Biochemist: The target is an archaeal cyclic pyranopterin monophosphate synthase, MoaC.

Target sequence: MENSKISMVDISEKKEIQRTAIAEGRIFLKKNTIEQIRSKIIKKGDVLINAQLSAINAIKKTPELIFLAHPIPISNVNVEFDINEDKSFIKTTVSVKSIAKTGVELEAILGVQIALLTIWDMTKYLEKDEMGQYPSTKITDIVVLKKIKENI

Starting minibinder: GSSSSDLGEGSQRYRITYNAITNEFEYKFTPGSDSEEEKKIIAQSQKNFEKGAKAFKEQQEREAQQ

Predicted complex (target, then binder):
Amino acid sequence: MENSKISMVDISEKKEIQRTAIAEGRIFLKKNTIEQIRSKIIKKGDVLINAQLSAINAIKKTPELIFLAHPIPISNVNVEFDINEDKSFIKTTVSVKSIAKTGVELEAILGVQIALLTIWDMTKYLEKDEMGQYPSTKITDIVVLKKIKENI
Amino acid sequence: GSSSSDLGEGSQRYRITYNAITNEFEYKFTPGSDSEEEKKIIAQSQKNFEKGAKAFKEQQEREAQQ
């Protein structure tokens, strides 16, 4: 009987090919908070620029954060925000490319998470209620949109 | 098509692309309207990005030398 184990998936026989993963997610914020982000008046600095750079940095450090993740050489990262004031959310889309033996969807998802977490941290002073809770703030809808494999 | 329908689904868009092989950035920041106020906001975003990107690229170069 085989006991439970913790190990990386063995990929030694896989070919190195160009792999792309695209993920997205949303953060819901109060409308006033979104307006302040758009207007560049958040006291901690430029929220979206900081979130984008933090996401790129985290993607490059994925194996340091996710115990069983393979070290993957990242070649290209795209980070995009779309601000929707009417529906009171910011959507991020992260695309990651690598020439690797395994996919990069984990990196793309991590990038989305860190981008949205950075937005949360920089704006939390506007989002807390008088009891220190976050009644309106939510990170949700995190999905992998697409995985692409291409020969080089 | 009407430009107002495009503005209803993501009025501002901030895109950064980082090439990890060359350690170079590209960016495209799209205003949600033609107003002078929004153009100034986008210009400020570009300045903020260039400062942050410079710091990021210098950090990557230092780490690569170790």
């Amino acid at each position: 009987m085989e006991n439970s184990k913790i190990s990386m998936v063995d990929i030694s026989e896989k070919k190195e090919i160009q792999r792309t993963a695209i993920a997205e997610g949303r953060i819901f914020l109060k409308k006033n908070t979104i307006e302040q982000i758009r207007s560049k008046i958040i006291k901690k600095g430029d929220v979206l620029i900081n979130a984008q750079l933090s996401a790129i940095n985290a993607i490059k450090k994925t194996p340091e954060l996710i115990f069983l993740a393979h070290p993957i050489p990242i070649s290209n990262v795209n980070v995009e925000f779309d601000i929707n004031e009417d529906k009171s959310f910011i959507k991020t889309t992260v695309s990651v490319k690598s020439i690797a033996k395994t996919g990069v969807e984990l990196e793309a998802i991590l990038g989305v998470q860190i981008a949205l977490l950075t937005i949360w941290d920089m704006t939390k002073y506007l989002e807390k209620d008088e009891m220190g809770q976050y009644p309106s703030t939510k990170i949700t809808d995190i999905v992998v949109l697409k995985k692409i494999k291409e020969n080089i | 098509g009407s430009s107002s329908s495009d503005l209803g689904e993501g009025s501002q868009r901030y895109r950064i692309t980082y090439n990890a092989i060359t350690n170079e950035f590209e960016y495209k920041f799209t205003p949600g309207s033609d107003s002078e106020e929004e153009k100034k906001i986008i210009a400020q975003s570009q300045k903020n990005f260039e400062k942050g990107a410079k710091a990021f690229k210098e950090q990557q170069e230092r780490e690569a030398q170790q």

Structural biologist: All structures and binding effects here are computed predictions, not laboratory measurements.

Biochemist: What does S11D do, in a binder loop?

Structural biologist: Computed binding is about the same. Serine only grazes target I83, and aspartate finds no lasting partner, so the starting design remains the current lead.

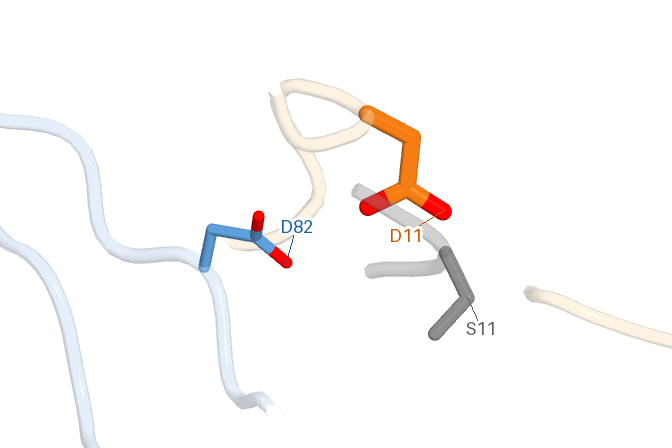
S11D near target D82, with the old binder overlaid on the new pose, the old side chain gray, the new one orange and target residues blue. Dashes in these pictures mark polar contacts in a single prediction; some don't hold up in repeat predictions, and the text doesn't count them.

Biochemist: And R13K, in the binder's first strand?

Structural biologist: The predicted effect is neutral, and the edit is dropped. Arginine forms salt bridges with target E80 and D82. Lysine keeps only the D82 bridge, which appears to suffice.

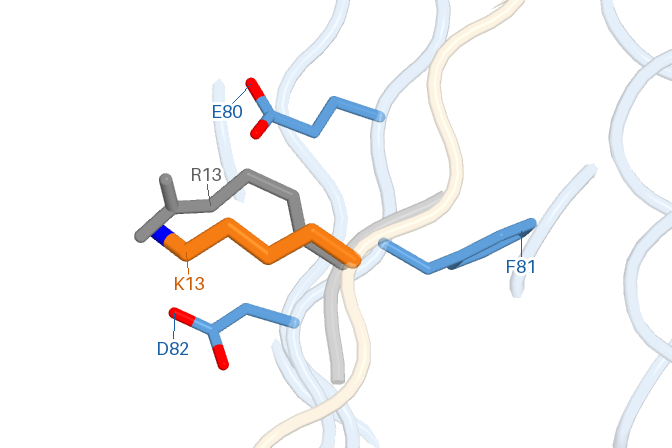
R13K with target E80, F81 and D82.

Biochemist: What about Q12F+N19Q?

Structural biologist: This variant ranks lower. Binder loop residue 12 keeps its backbone hydrogen bond to target I83 but stops packing against it, while Q19 in the first strand gains a hydrogen bond to target N76. Binder F29 and F49 also leave target I49. Lost packing may outweigh the gains, but neither edit can be singled out.

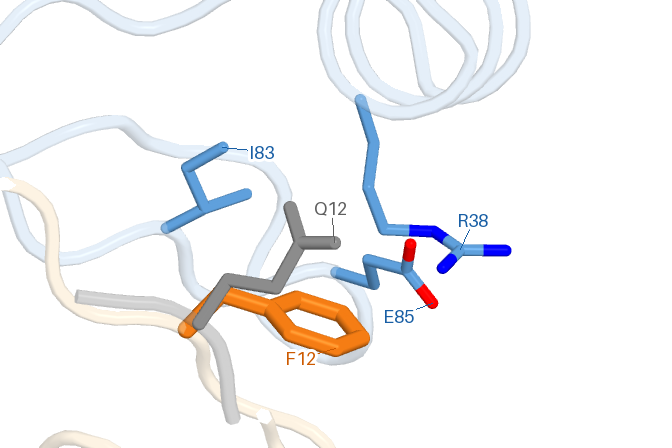
Q12F with target R38, I83 and E85.

Biochemist: How does Y14S+F25P fare, with an edit in each strand?

Structural biologist: Computed binding goes down sharply. Serine keeps the backbone bonds but loses tyrosine's contacts with target K40 and L48. Proline still meets target L53, as phenylalanine does, but it lacks a backbone NH and could distort the binder's second strand. This pair alone cannot separate the causes.

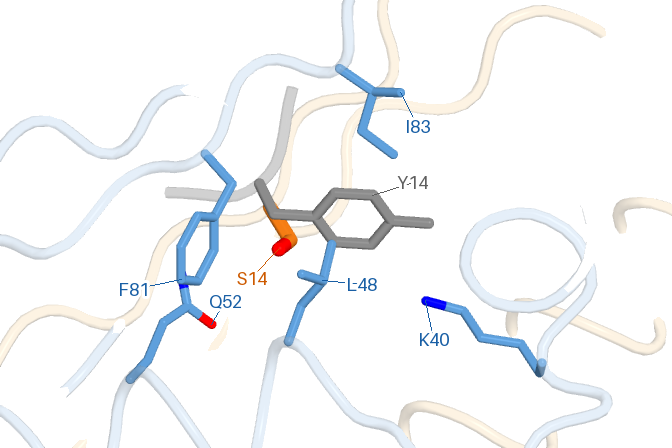
Y14S with target K40, L48, Q52 and F81.

Biochemist: And F25Y+S45F?

Structural biologist: It ranks far lower, and no reliable bound arrangement emerges. In the current lead, F25 rests on target L53 and helix residue S45 hydrogen-bonds to target K40. Phenylalanine cannot make that bond and might crowd the site, but that is conjecture.

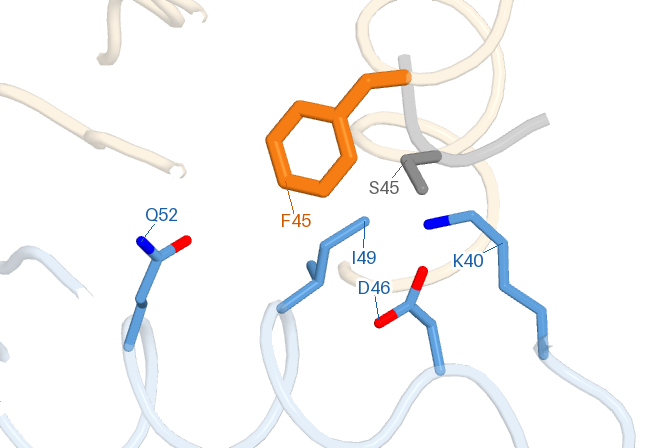
S45F with target K40, D46, I49 and Q52.

Biochemist: What does Y14S do alone?

Structural biologist: It is predicted to strengthen binding and becomes the current lead. Serine gives up target K40 and L48, keeps the backbone bonds to Q52 and F81, and adds a side-chain hydrogen bond to Q52. Binder Q12 and Y18 gain hydrogen bonds to target R38 and K60, respectively. A small polar residue may let the strand settle better, which points to F25P as the likely problem in the earlier pair.

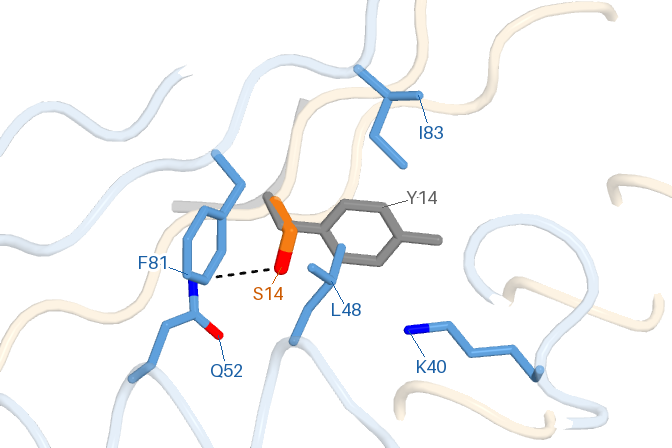
Y14S with target K40, L48, Q52 and F81.

Biochemist: What about A20P, in the loop after that strand?

Structural biologist: It ranks about level, so alanine stays. Proline cannot donate alanine's backbone hydrogen bond to target S75, but it lies against I74 as well as S75, perhaps compensating.

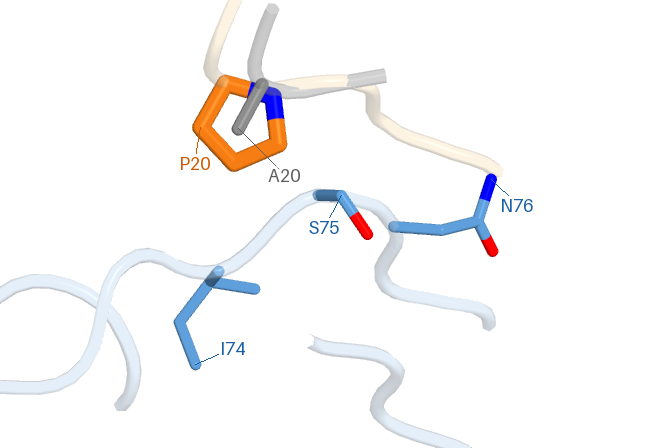
A20P with target I74, S75 and N76.

Biochemist: And T17V, within the first strand?

Structural biologist: The predicted effect is strongly negative. Valine is similar in size but lacks the hydroxyl with which threonine bonds to target N78. It holds no stable contact, and the binder shifts position. The hydroxyl may help align the strand.

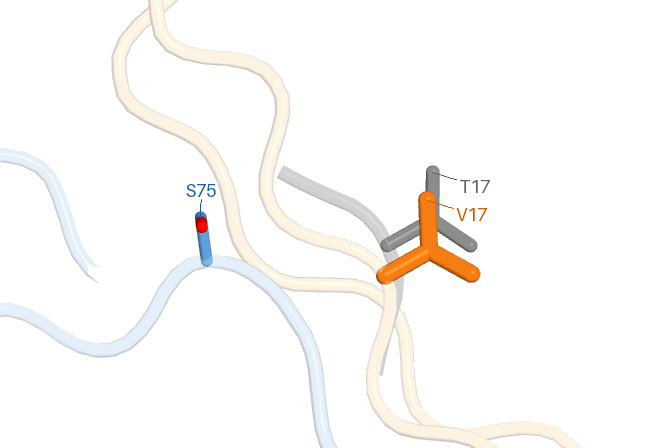
T17V near target S75, with the old binder overlaid on the new pose.

Biochemist: What happens with D6G, near the binder's N-terminus?

Structural biologist: Computed binding hardly moves, and the edit is not kept. Glycine loses a salt bridge to target R26 and a backbone hydrogen bond to N84, suggesting that these loop contacts contribute little.

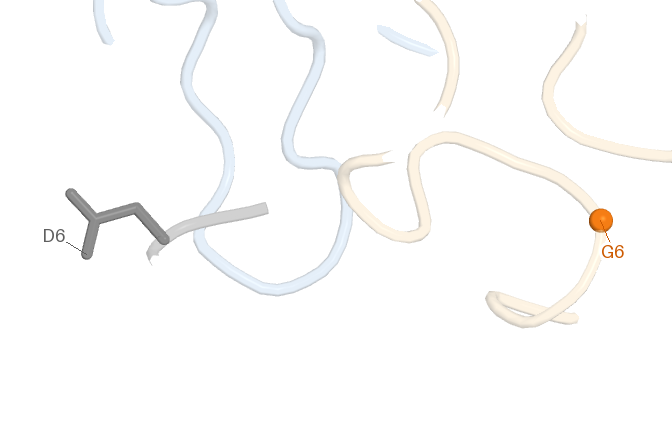
D6G, with the old binder overlaid on the new pose and no target residue close enough to draw.

Biochemist: How about Q12L+E38D?

Structural biologist: This variant is expected to be a stronger binder and becomes the current lead, retaining Y14S. Leucine loses glutamine's hydrogen bond to the backbone of target R38 but still nestles against R38 and I83, whose nonpolar portions may suit it. In the binder's helix, the shorter aspartate preserves the salt bridge to target R38, and binder P31 gains a backbone hydrogen bond to that same arginine. Neither edit can take the credit alone.

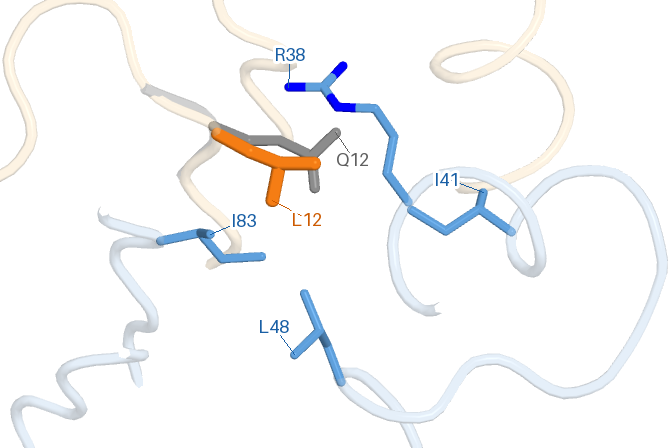
Q12L with target R38, I41, L48 and I83.

Biochemist: What does G52M do in the binder's helix?

Structural biologist: It is predicted to weaken binding. Glycine scarcely reaches target L53, whereas methionine presses against I49, N50 and L53. The added contacts do not explain the decline, though there may be too little room for a side chain.

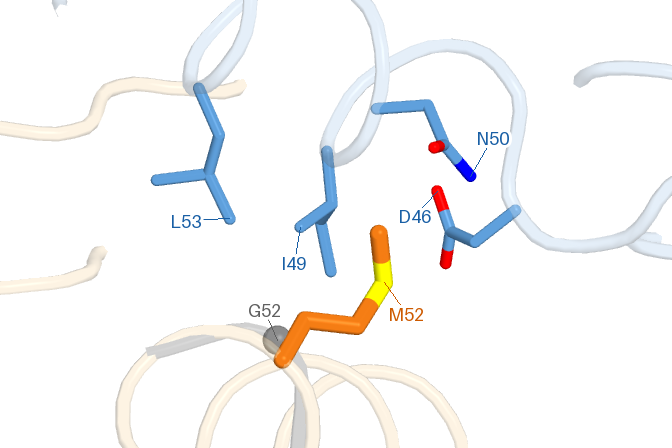
G52M with target D46, I49, N50 and L53.

Biochemist: And K40R+G52M, both in that helix?

Structural biologist: The pair ranks lower than the current lead. Binder residue 40 has no stable partner either way, and methionine makes the same contacts as before. Binder Y18 and F56 lose packing with target K60 and I56, respectively.

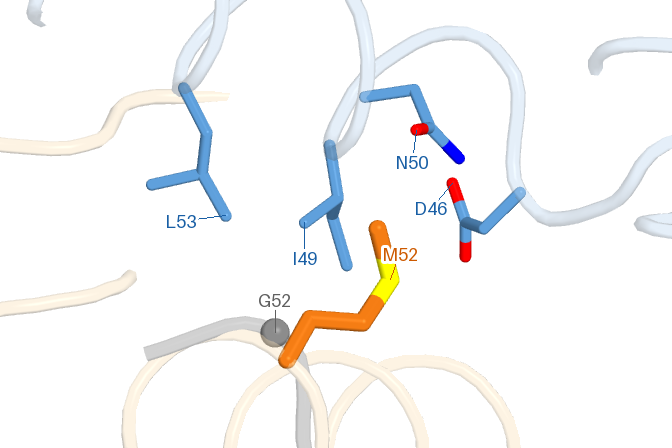
G52M with target D46, I49, N50 and L53.

Biochemist: What about T30V, in the second strand?

Structural biologist: Predicted binding is essentially unchanged, so threonine stays. Neither side chain engages the target consistently, which may be why this swap is tolerated here but not at binder position 17.

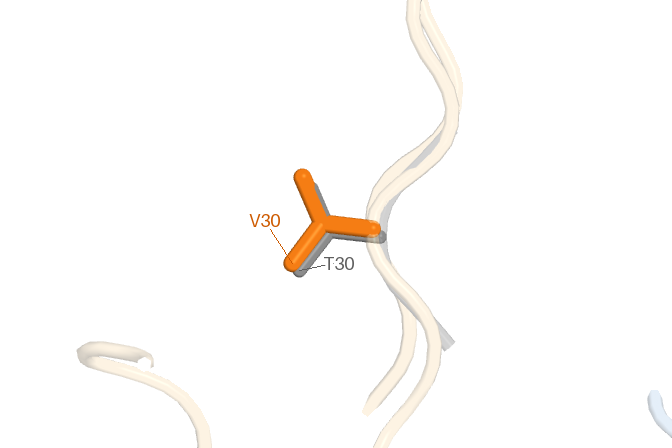
T30V, with no target residue close enough to draw.

Biochemist: And the binder's K40R by itself?

Structural biologist: Computed binding goes down. Lysine has no regular target contact, and arginine merely brushes target S39. Binder P31 loses its bond to target R38, but that also happens with the neutral T30V, so the contacts leave this result unexplained.

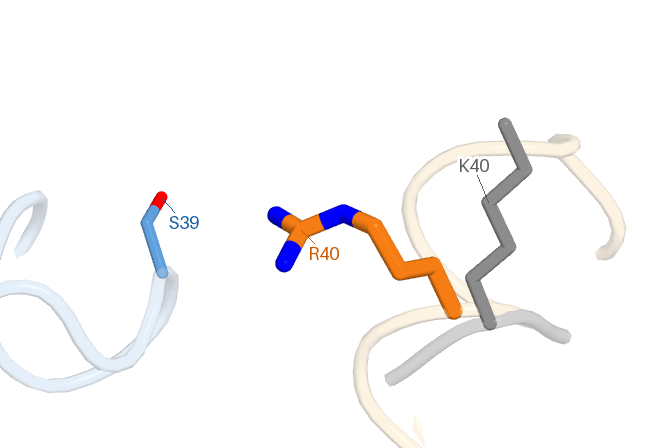
K40R with target S39.

Biochemist: How does F25W+I41F fare?

Structural biologist: It is expected to be a much weaker binder. Tryptophan reaches target I56 as well as L53. In the binder's helix, however, residue 41 exchanges packing against target R38, I41 and I42 for target K40 alone. An aromatic ring may fit that patch poorly, though either edit could be responsible.

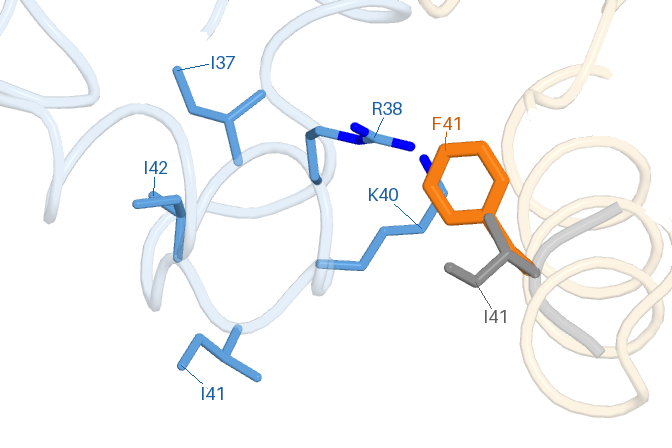
Binder I41F with target R38, K40, I41 and I42.

Biochemist: What about N23F+G52M?

Structural biologist: The predicted effect is negative. Residue 23, in the binder's second strand, has no persistent target contact in either form. Methionine again meets target I49, N50 and L53, and binder Y18 loses its hydrogen bond to target K60. G52M could account for the decline, given its effect alone.

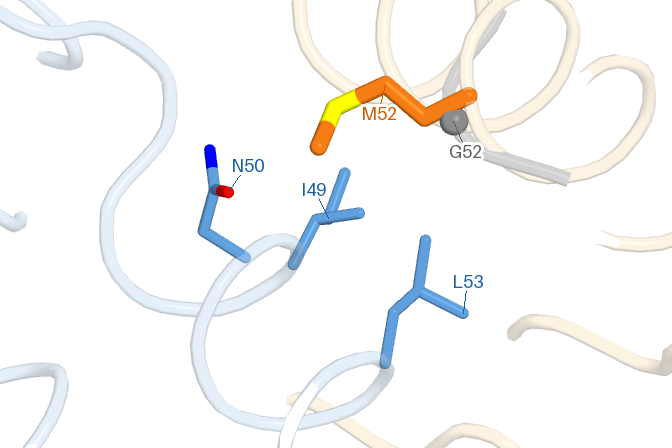
G52M with target I49, N50 and L53.

Biochemist: And R15H+G52I?

Structural biologist: That variant ranks far lower. In the first strand, arginine lies against target N78 and E80, while the shorter, mostly neutral histidine keeps only E80. Isoleucine contacts target I49, N50 and L53, and binder F56 leaves target I56. Crowding and the loss of positive charge near E80 may both contribute.

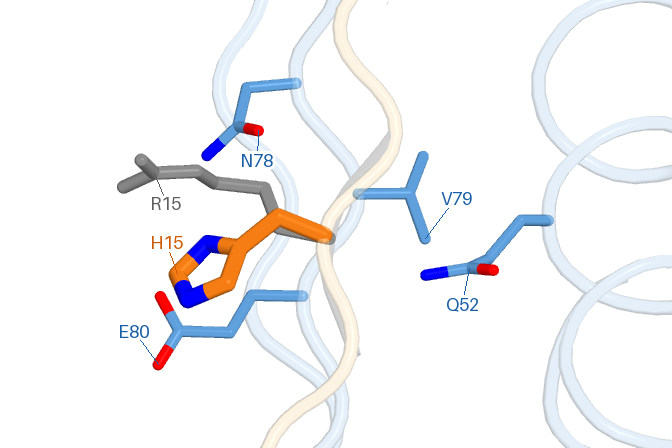
R15H with target Q52, N78, V79 and E80.

Biochemist: Which design is best overall?

Structural biologist: The one carrying Q12L+Y14S+E38D. It ranks far higher than the start, and its interface is predicted with confidence.

Final sequence: GSSSSDLGEGSLRSRITYNAITNEFEYKFTPGSDSEEDKKIIAQSQKNFEKGAKAFKEQQEREAQQ

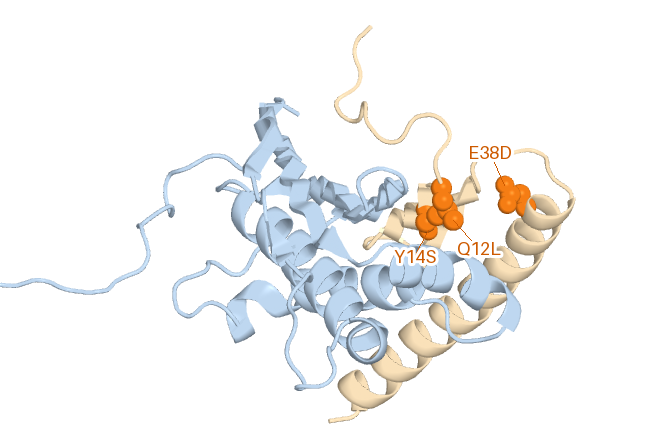
The final complex, with the target pale blue, the binder pale orange and side chains that differ from the start as orange spheres.

Biochemist: So what does this target want from a binder?

Structural biologist: The predictions favor a strand paired with the target's own, with binder residues 12, 14, 16, 18 and 20 bonding to the backbones of target I83, F81, V79, V77 and S75. Along it, they prefer a small polar serine at 14, facing target Q52, and threonine over valine at 17, although threonine's bond to target N78 is not evident in the final complex.

Hydrophobic and aromatic binder residues I16, Y18, F25 and F56 cover the target helix around L53 and I56, while the binder's aliphatic I41 meets target R38, I41 and I42. Leucine at 12 and aspartate at 38 are favored together around target R38. Binder R13 and E63 complement the charges of target D82 and K61.

The predictions argue against bulk at binder position 52, arginine at 40 and probably proline at 25. Phenylalanine at 12, 41 or 45 is also suspect, though each appears only alongside another edit. Overall, they favor a close fit with modest side chains over extra contact from larger ones.